An arginine stands at the start of a helix in bacterial 2-amino-4-hydroxy-6-hydroxymethyldihydropteridine pyrophosphokinase, a positive charge beside a largely nonpolar surface. That surface and the enzyme's nearby C-terminal segment are the target site for a 74-residue minibinder.

Target sequence: MPRAYLGLGTNLGDRAANLGEAIAALGDVLRIEEVSTVWETAPLYVTDQPAFLNMALAGETTLAPLALLDRLKDLENRLGRVASVRYGPRLIDLDILLYDDVVMDGDRLTLPHPRLAERRFALAPLAEIAATLIHPVSGRTIASLLAALPDDGDIRPVALASAFPKAL

Starting binder: SLFEKMLKLAEEFLKELKEKAEEKNEEEIVEKYFEKFKKIIEEAEKETGDKYDLEFAVVKVGDMFFVIVGARKR

Modelled complex:
């Protein structure tokens, strides 16, 4: 079964509840096997906007890349709109970071995510669960991509996130 | 630090959930630790003058728990 690596981001409302609701809904989309810790990032250009929480997760899916994208977009719309504004800010962002070693550059989806190698807020949580994974375009590990970015203190781990089997 | 206290309490919470979740007491465990997290945040607010929101989510998906625990500075 294909393995997908997703990025989750939120900066509005009850951020932990947003992540939790997204994880619950993603259980219908993939079999979640690993979650990262939660990292906090500062918004670069909005002084009254709350900082983002970002995390990564990985799991197995039967959905092809475009079908997975469709499901994620549906989830963002259902979970993440401010109720009074139809086209307002989302409560949750869901990105496909990688999908196995698939490389594609389609009208609707580019894999790996085109900005992954530039984003410490995506690479840091992803490296926690997939440090040795090879980025199929650059040929480099996720850990190596993260190390190549300057560490300017723009993110920090701020919450424990954990996944474990329920006891019988 | 507050983060270190939160992390230690979170480890206790996860351990108790893992050991006792087979009983119909999951909600009681969650409520117990939710109150403990609120208390250590309140203590940190008194000590520092800073304000925090508890960031707390527990979800079940099939046979898995997913837990998020942290403190957000206001």
């Amino acid at each position: 079964m294909p393995r997908a690596y997703l990025g989750l981001g939120t900066n509005l409302g009850d951020r932990a509840a947003n992540l939790g609701e997204a994880i619950a809904a993603l259980g219908d989309v993939l079999r979640i096997e690993e979650v990262s810790t939660v990292w906090e990032t500062a918004p670069l250009y909005v002084t009254d906007q709350p900082a983002f929480l970002n995390m990564a997760l990985a799991g197995e899916t039967t959905l092809a890349p475009l079908a997975l994208l469709d499901r994620l977009k549906d989830l963002e719309n259902r979970l993440g709109r401010v109720a009074s504004v139809r086209y307002g800010p989302r409560l949750i962002d869901l990105d496909i970071l990688l999908y196995d070693d698939v490389v594609m550059d389609g009208d609707r989806l580019t894999l790996p995510h085109p900005r992954l190698a530039e984003r410490r807020f995506a690479l840091a949580p992803l490296a926690e669960i997939a440090a040795t994974l090879i980025h199929p375009v650059s040929g480099r590990t996720i850990a190596s991509l993260l190390a190549a970015l300057p560490d300017d203190g723009d993110i920090r781990p701020v919450a424990l996130a954990s996944a474990f089997p329920k006891a019988l | 630090s507050l983060f270190e206290k939160m992390l230690k309490l979170a480890e206790e919470f996860l351990k108790e959930l893992k050991e006792k979740a087979e009983e119909k007491n999951e909600e009681e465990i969650v409520e117990k630790y939710f109150e403990k997290f609120k208390k250590i945040i309140e203590e940190a607010e008194k000590e520092t003058g800073d304000k925090y929101d508890l960031e707390f989510a527990v979800v079940k998906v099939g046979d898995m728990f997913f837990v998020i625990v942290g403190a957000r500075k206001r």

At the outset, the arginine, target Arg15, forms a salt bridge with binder Glu55. The binder's two strands lie across the target helix, while its second strand and first helix meet the target's C-terminal segment.

Every structure here, and every gain, loss or tie, is computed rather than measured. Each step makes one or more substitutions in the working design, the best binder so far.

Problem 1. Would the Gly70→Leu variant be expected to bind the target less well than the starting design?

Solution. No, about as well. On the binder's second strand, Gly70 only grazes target Val158 and Ala159, whereas leucine rests against target Leu53 and Val158. A few contacts with the C-terminal segment disappear, perhaps offsetting the new packing. Glycine stays.

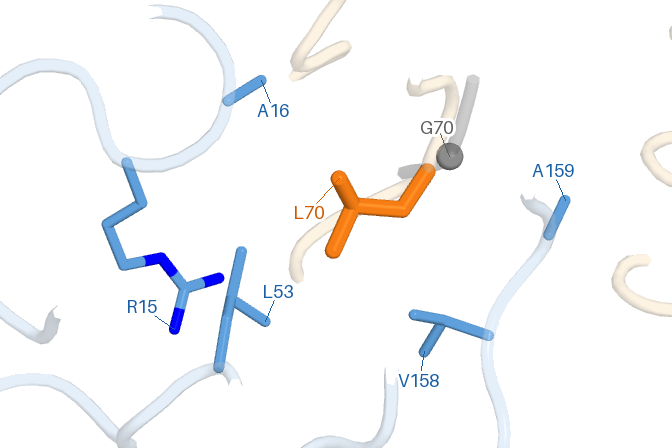
Gly70→Leu near target Leu53, Val158 and Ala159, with the old side chain gray, the new one orange and target residues blue. Only one of the repeated predictions is pictured each time, with dashes for its possible hydrogen bonds; some don't hold up in repeat predictions, and the text doesn't count them.

Problem 2. Phe3→Tyr, Asn25→Asp and Gly70→Asn: keep or toss, binding-wise?

Solution. Keep; predicted binding improves. In the binder's first helix, Phe3 touches target Pro157 and Val158, and tyrosine retains the Val158 contact. Binder loop position 25 has no lasting contact with either side chain. Binder Asn70 settles against target Val158, which glycine hardly reaches. This step cannot apportion the credit, and all three substitutions enter the working design.

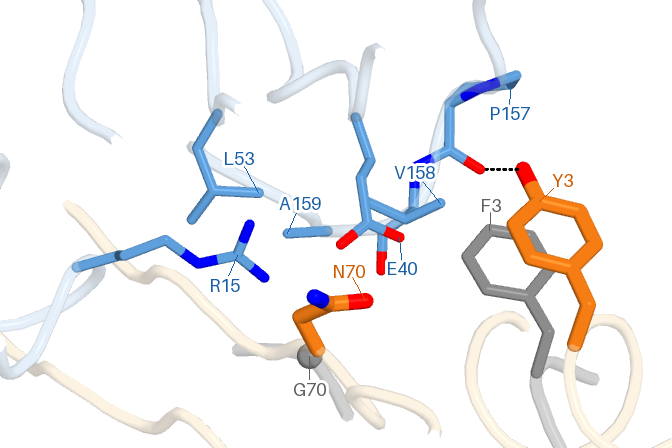
Gly70→Asn and Phe3→Tyr, with target Leu53, Pro157, Val158 and Ala159.

Problem 3. Assuming a variant with Glu55→Gln and Ile68→Trp were built, would it beat the working design at binding the target?

Solution. Probably not; it is predicted to fall far short, with no reliable placement on the target. Glutamine removes the charge that pairs the binder's first strand with target Arg15. On the second strand, tryptophan adds bulk where Ile68 fits against target Ala16, Leu19 and Val38. Either could do harm, and neither is kept.

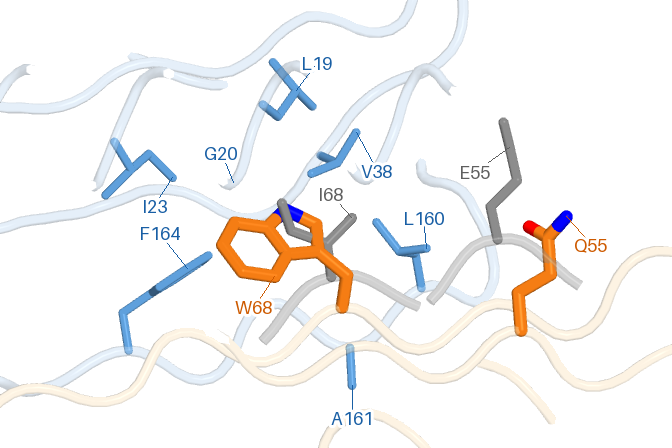
Ile68→Trp and Glu55→Gln, with target Leu19, Ile23, Val38 and Leu160.

Problem 4. Tell me whether Ala21→Tyr leaves the binder binding better or worse than the working design.

Solution. Neither; computed binding looks about equal. Ala21, in a binder loop, brushes target Lys166, while tyrosine lies against target Pro165. Aromatic rings often suit proline, but other contacts vanish, including a backbone hydrogen bond from binder Asp63 to target Lys166. Alanine stays.

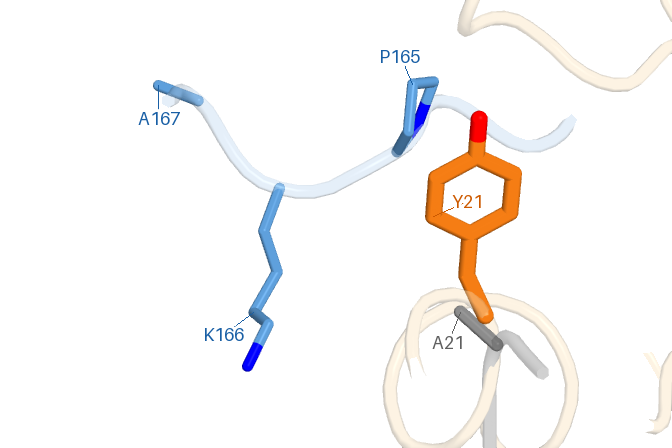
Ala21→Tyr beside target Pro165, Lys166 and Ala167.

Problem 5. Would the Asn70→Leu variant bind less well than the working design?

Solution. Yes, less well, by prediction. Leucine keeps asparagine's contact with target Val158 and adds Leu53, but backbone hydrogen bonds to target Phe164 and Lys166 are lost. Since leucine also fails to improve on glycine in step 1, extra nonpolar packing here seems to buy little. Asparagine stays.

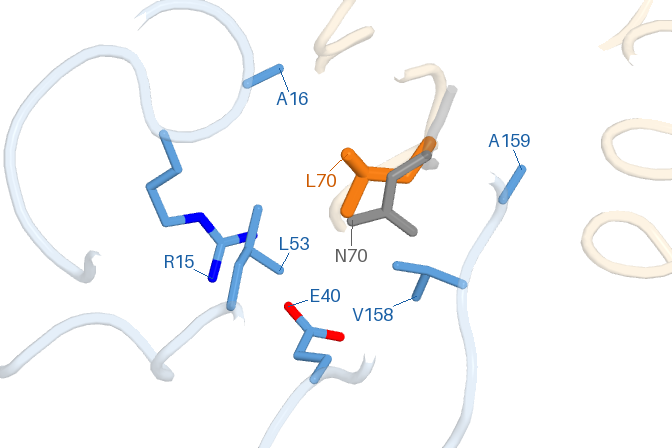
Asn70→Leu among target Glu40, Leu53 and Val158.

Problem 6. Glu11→Phe: keep or toss, binding-wise?

Solution. Either; modelled binding is essentially unaffected. Glu11, in the binder's first helix, makes no consistent target contact, and phenylalanine only skims target Leu160. The ring probably buries too little surface to matter. The working design retains glutamate.

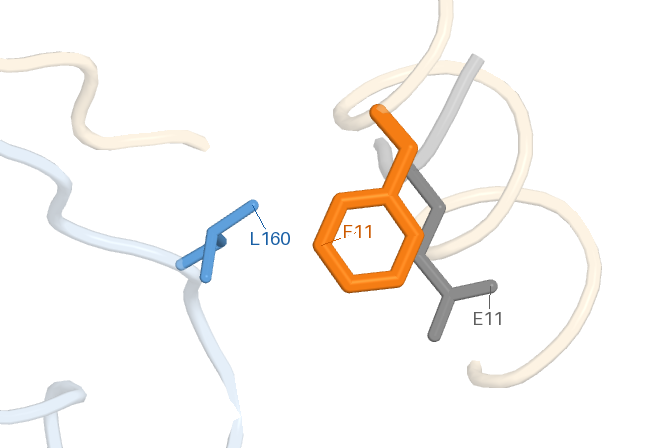
Glu11→Phe with target Leu160.

Problem 7. If a variant carrying Glu55→Val, Val67→Ile and Ile68→Gln were built, would it outbind the working design?

Solution. Probably not; it is expected to be far weaker, and no dependable bound arrangement emerges. Valine cannot form the salt bridge to target Arg15, and glutamine brings a polar group to nonpolar target Ala16, Leu19 and Val38. Binder Val67 bonds to target Ala161 through its backbone, which isoleucine could in principle also do. The effects cannot be separated, and all three are dropped.

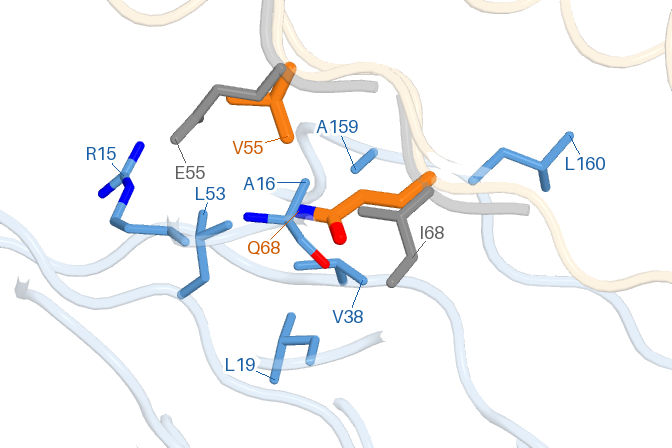
Ile68→Gln and Glu55→Val laid onto the earlier design's pose, with target Arg15, Ala16, Leu19 and Val38.

Problem 8. Tell me whether Glu55→Trp with Asp63→Tyr makes binding better or worse.

Solution. Far worse, in a prediction that leaves the binder's position uncertain. Large aromatics replace two binder acids: Glu55, the partner of target Arg15, and loop residue Asp63, whose backbone bonds to target Lys166. The lost salt bridge is a suspect, although this pair does not isolate it. Both are discarded.

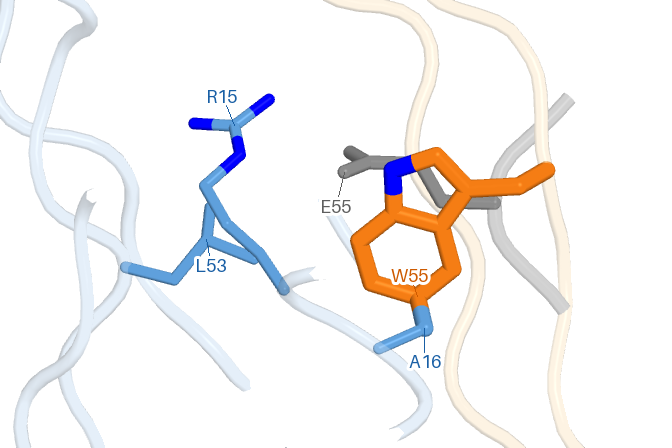
Glu55→Trp with target Arg15, Ala16 and Leu53.

Problem 9. Would the Glu55→Leu variant bind less well than the working design?

Solution. Yes, it is predicted to bind much less well, with no convincing complex. Binder Glu55 both leans on target Arg15 and complements its charge. Leucine could supply packing but no charge, so this lone substitution suggests that the ion pair matters. Glutamate stays.

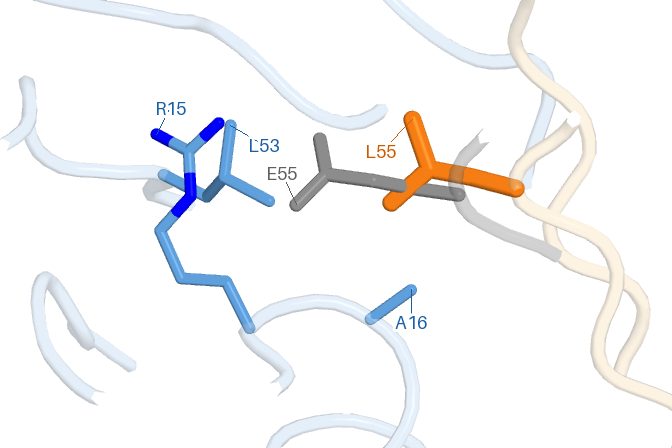
Glu55→Leu near target Arg15, Ala16 and Leu53.

Problem 10. Val69→Lys: keep or toss, binding-wise?

Solution. Toss; computed binding worsens sharply. At this second-strand position, both residues only lightly touch target Val158, Ala159 and Leu160, so the direct contacts do not explain the drop. Elsewhere, binder Phe65 loses its backbone hydrogen bond to target Phe164. Replacing a strand-favoring valine with a long, charged side chain may unsettle the strand pairing.

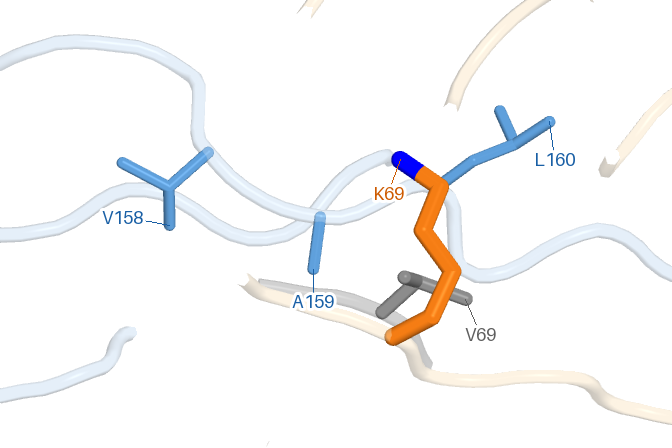
Val69→Lys alongside target Val158, Ala159 and Leu160.

Problem 11. Assuming the Phe65→Tyr variant were built, would it beat the working design at binding?

Solution. Probably not; they are predicted to be even. On the binder's second strand, Phe65 touches target Lys166 and shares a backbone hydrogen bond with target Phe164. Tyrosine's backbone bonds to target Ala163 instead, and its added hydroxyl finds no evident partner. Phenylalanine stays.

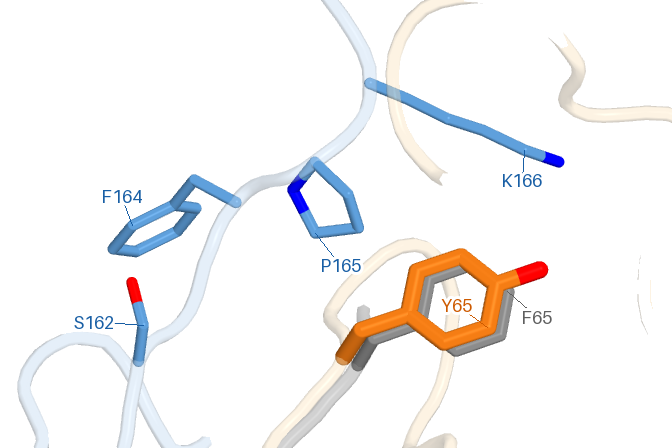
Phe65→Tyr with target Ser162, Phe164, Pro165 and Lys166.

Problem 12. Tell me whether Glu55→Ser leaves binding better or worse than in the working design.

Solution. Much worse, as modelled, and the binder finds no clear seat on the target. Serine is polar but short and neutral. Polarity alone apparently cannot replace glutamate's salt bridge to target Arg15, and the substitution is dropped.

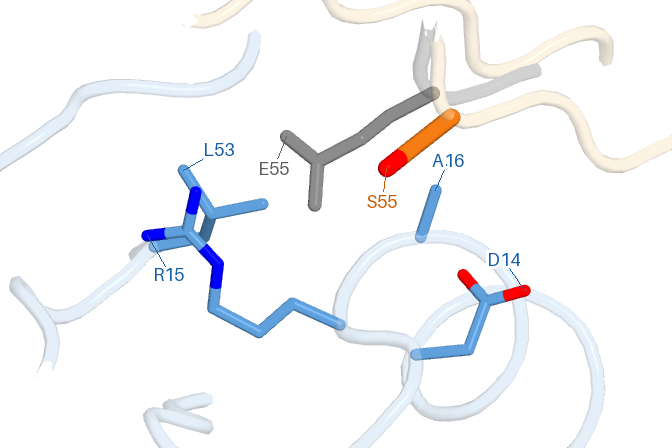
Glu55→Ser with target Asp14, Arg15 and Ala16.

Problem 13. Would a variant with Asp63→Glu and Met64→Arg bind less well than the working design?

Solution. No, it is predicted to bind better. Binder loop position 63 trades a backbone hydrogen bond with target Lys166 for packing against Pro165. At the start of the second strand, binder Met64 touches target Ile32, Glu33, Ala163 and Phe164. Arginine keeps the Phe164 contact and hydrogen-bonds to the Glu33 backbone. Its long stem and polar tip plausibly suit this mixed surface, although either substitution could drive the gain. Both join the working design.

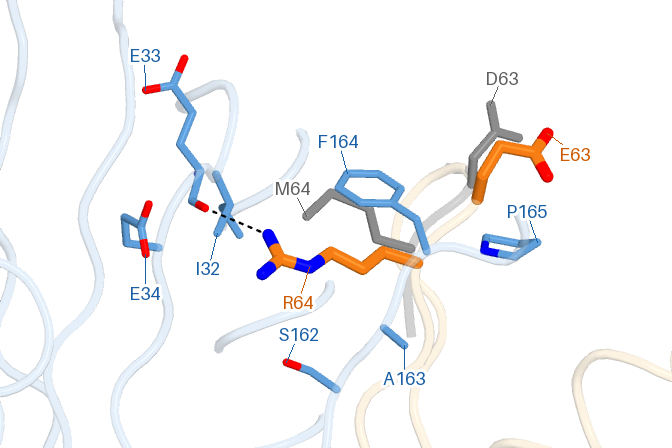
Met64→Arg and Asp63→Glu, with target Ile32, Glu33, Phe164 and Pro165.

Problem 14. Arg64→Trp: keep or toss, binding-wise?

Solution. Toss; predicted binding worsens. Tryptophan rests on target Ala163, giving up arginine's hydrogen bond to the target Glu33 backbone and its contact with Phe164. Reach and a well-placed hydrogen-bond donor appear to count for more here than bulk.

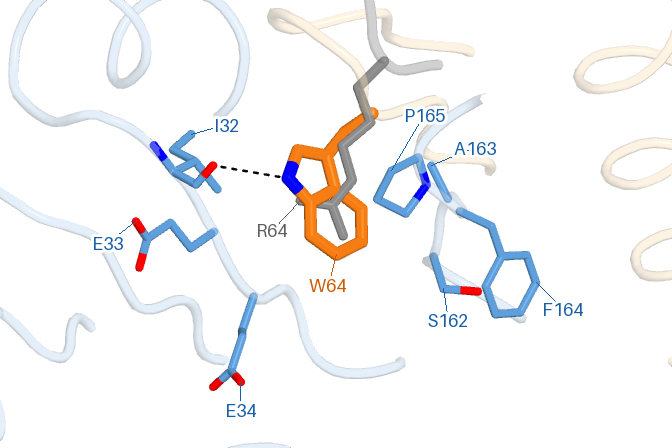
Arg64→Trp near target Glu33, Ala163 and Phe164.

Problem 15. If a variant with Val61→Phe and Phe66→Gln were built, would it beat the working design at binding?

Solution. Probably not; it is expected to fall far short. On the binder's first strand, Val61 touches target Ile23, and phenylalanine extends that contact to Ile32 and Val35. On the second, binder Phe66 covers target Ile23, Val35 and Ser162, but glutamine reaches only Val35. Losing aromatic cover over this nonpolar patch is a plausible cause, though crowding at binder position 61 could contribute. Neither is kept.

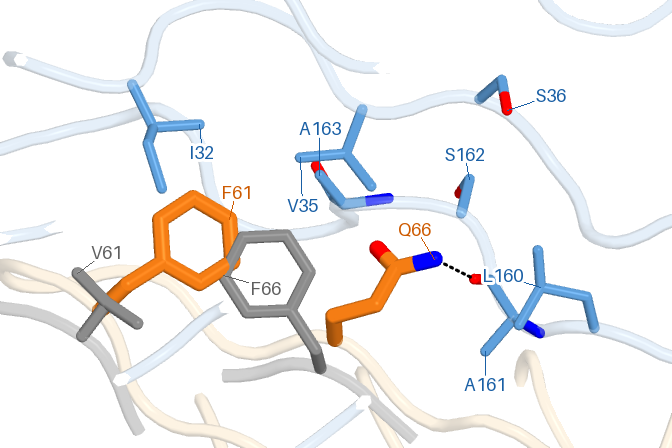
Phe66→Gln and Val61→Phe, with target Ile32, Val35 and Ser162.

Problem 16. Tell me whether Lys18→Met leaves the binder binding better or worse than the working design.

Solution. Better, by prediction. Lys18, in the binder's first helix, touches target Pro165, whereas methionine has no persistent target contact. The contacts therefore do not explain the gain, though methionine might help the binder's own packing. It enters the working design.

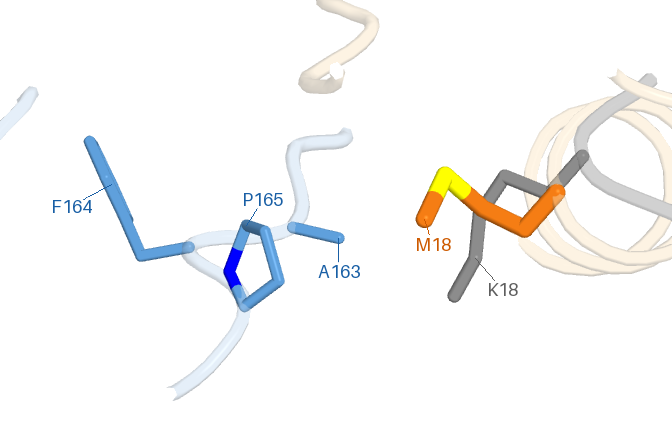
Lys18→Met with target Ala163, Phe164 and Pro165.

Problem 17. Would the Glu55→Gln variant bind less well than the working design?

Solution. Yes, far less well, as computed, with no trustworthy placement on the target. Glutamine nearly matches glutamate's shape but lacks its charge. The salt bridge to target Arg15 thus seems to outweigh any repulsion from nearby target Glu40. This substitution could also account for step 3, leaving the effect of Ile68→Trp unknown. Glutamate stays.

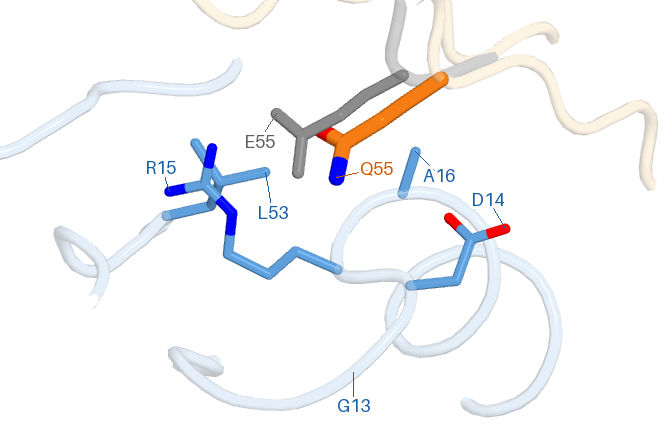
Glu55→Gln beside target Asp14, Arg15, Ala16 and Leu53.

The best design overall comes from step 16 and is predicted to bind far better than the start, with a confidently modelled interface. It carries Phe3→Tyr, Lys18→Met, Asn25→Asp, Asp63→Glu, Met64→Arg and Gly70→Asn.

Final binder: SLYEKMLKLAEEFLKELMEKAEEKDEEEIVEKYFEKFKKIIEEAEKETGDKYDLEFAVVKVGERFFVIVNARKR

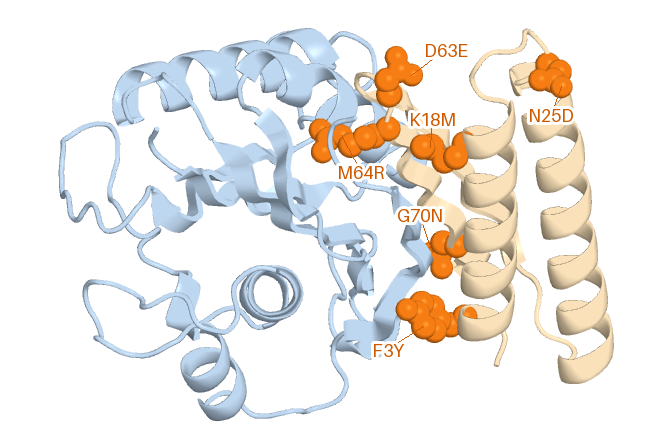
The whole final complex, with the target pale blue, the binder pale orange and side chains that differ from the start as orange spheres.

Above all, the predictions favor a negative charge at binder position 55, facing target Arg15. Every variant lacking that glutamate fares far worse, including the lone leucine, serine and glutamine substitutions.

They also favor a nonpolar face over the target helix. In the final model, binder Ala57, Val59, Val61, Phe66 and Ile68 cover target Ala16, Leu19, Gly20, Ile23, Ala24 and nearby Val35, although no step tests these binder positions singly. Alongside, binder Val67 and Val69 pair their backbones with target Ala161 and Ala159.

At the ends of that strand, the favored side chains both pack and hydrogen-bond. In the final complex, binder Arg64 bonds to the backbone of target Ile32 and lies against Phe164 and Pro165, while binder Asn70 bonds to target Arg156 and touches Val158. Methionine is preferred to lysine at binder position 18, apparently for indirect reasons.

In the binder, the predictions argue against neutralizing position 55, putting lysine at 69, combining phenylalanine at 61 with glutamine at 66, or exchanging the polar groups at 64 and 70 for hydrophobic bulk.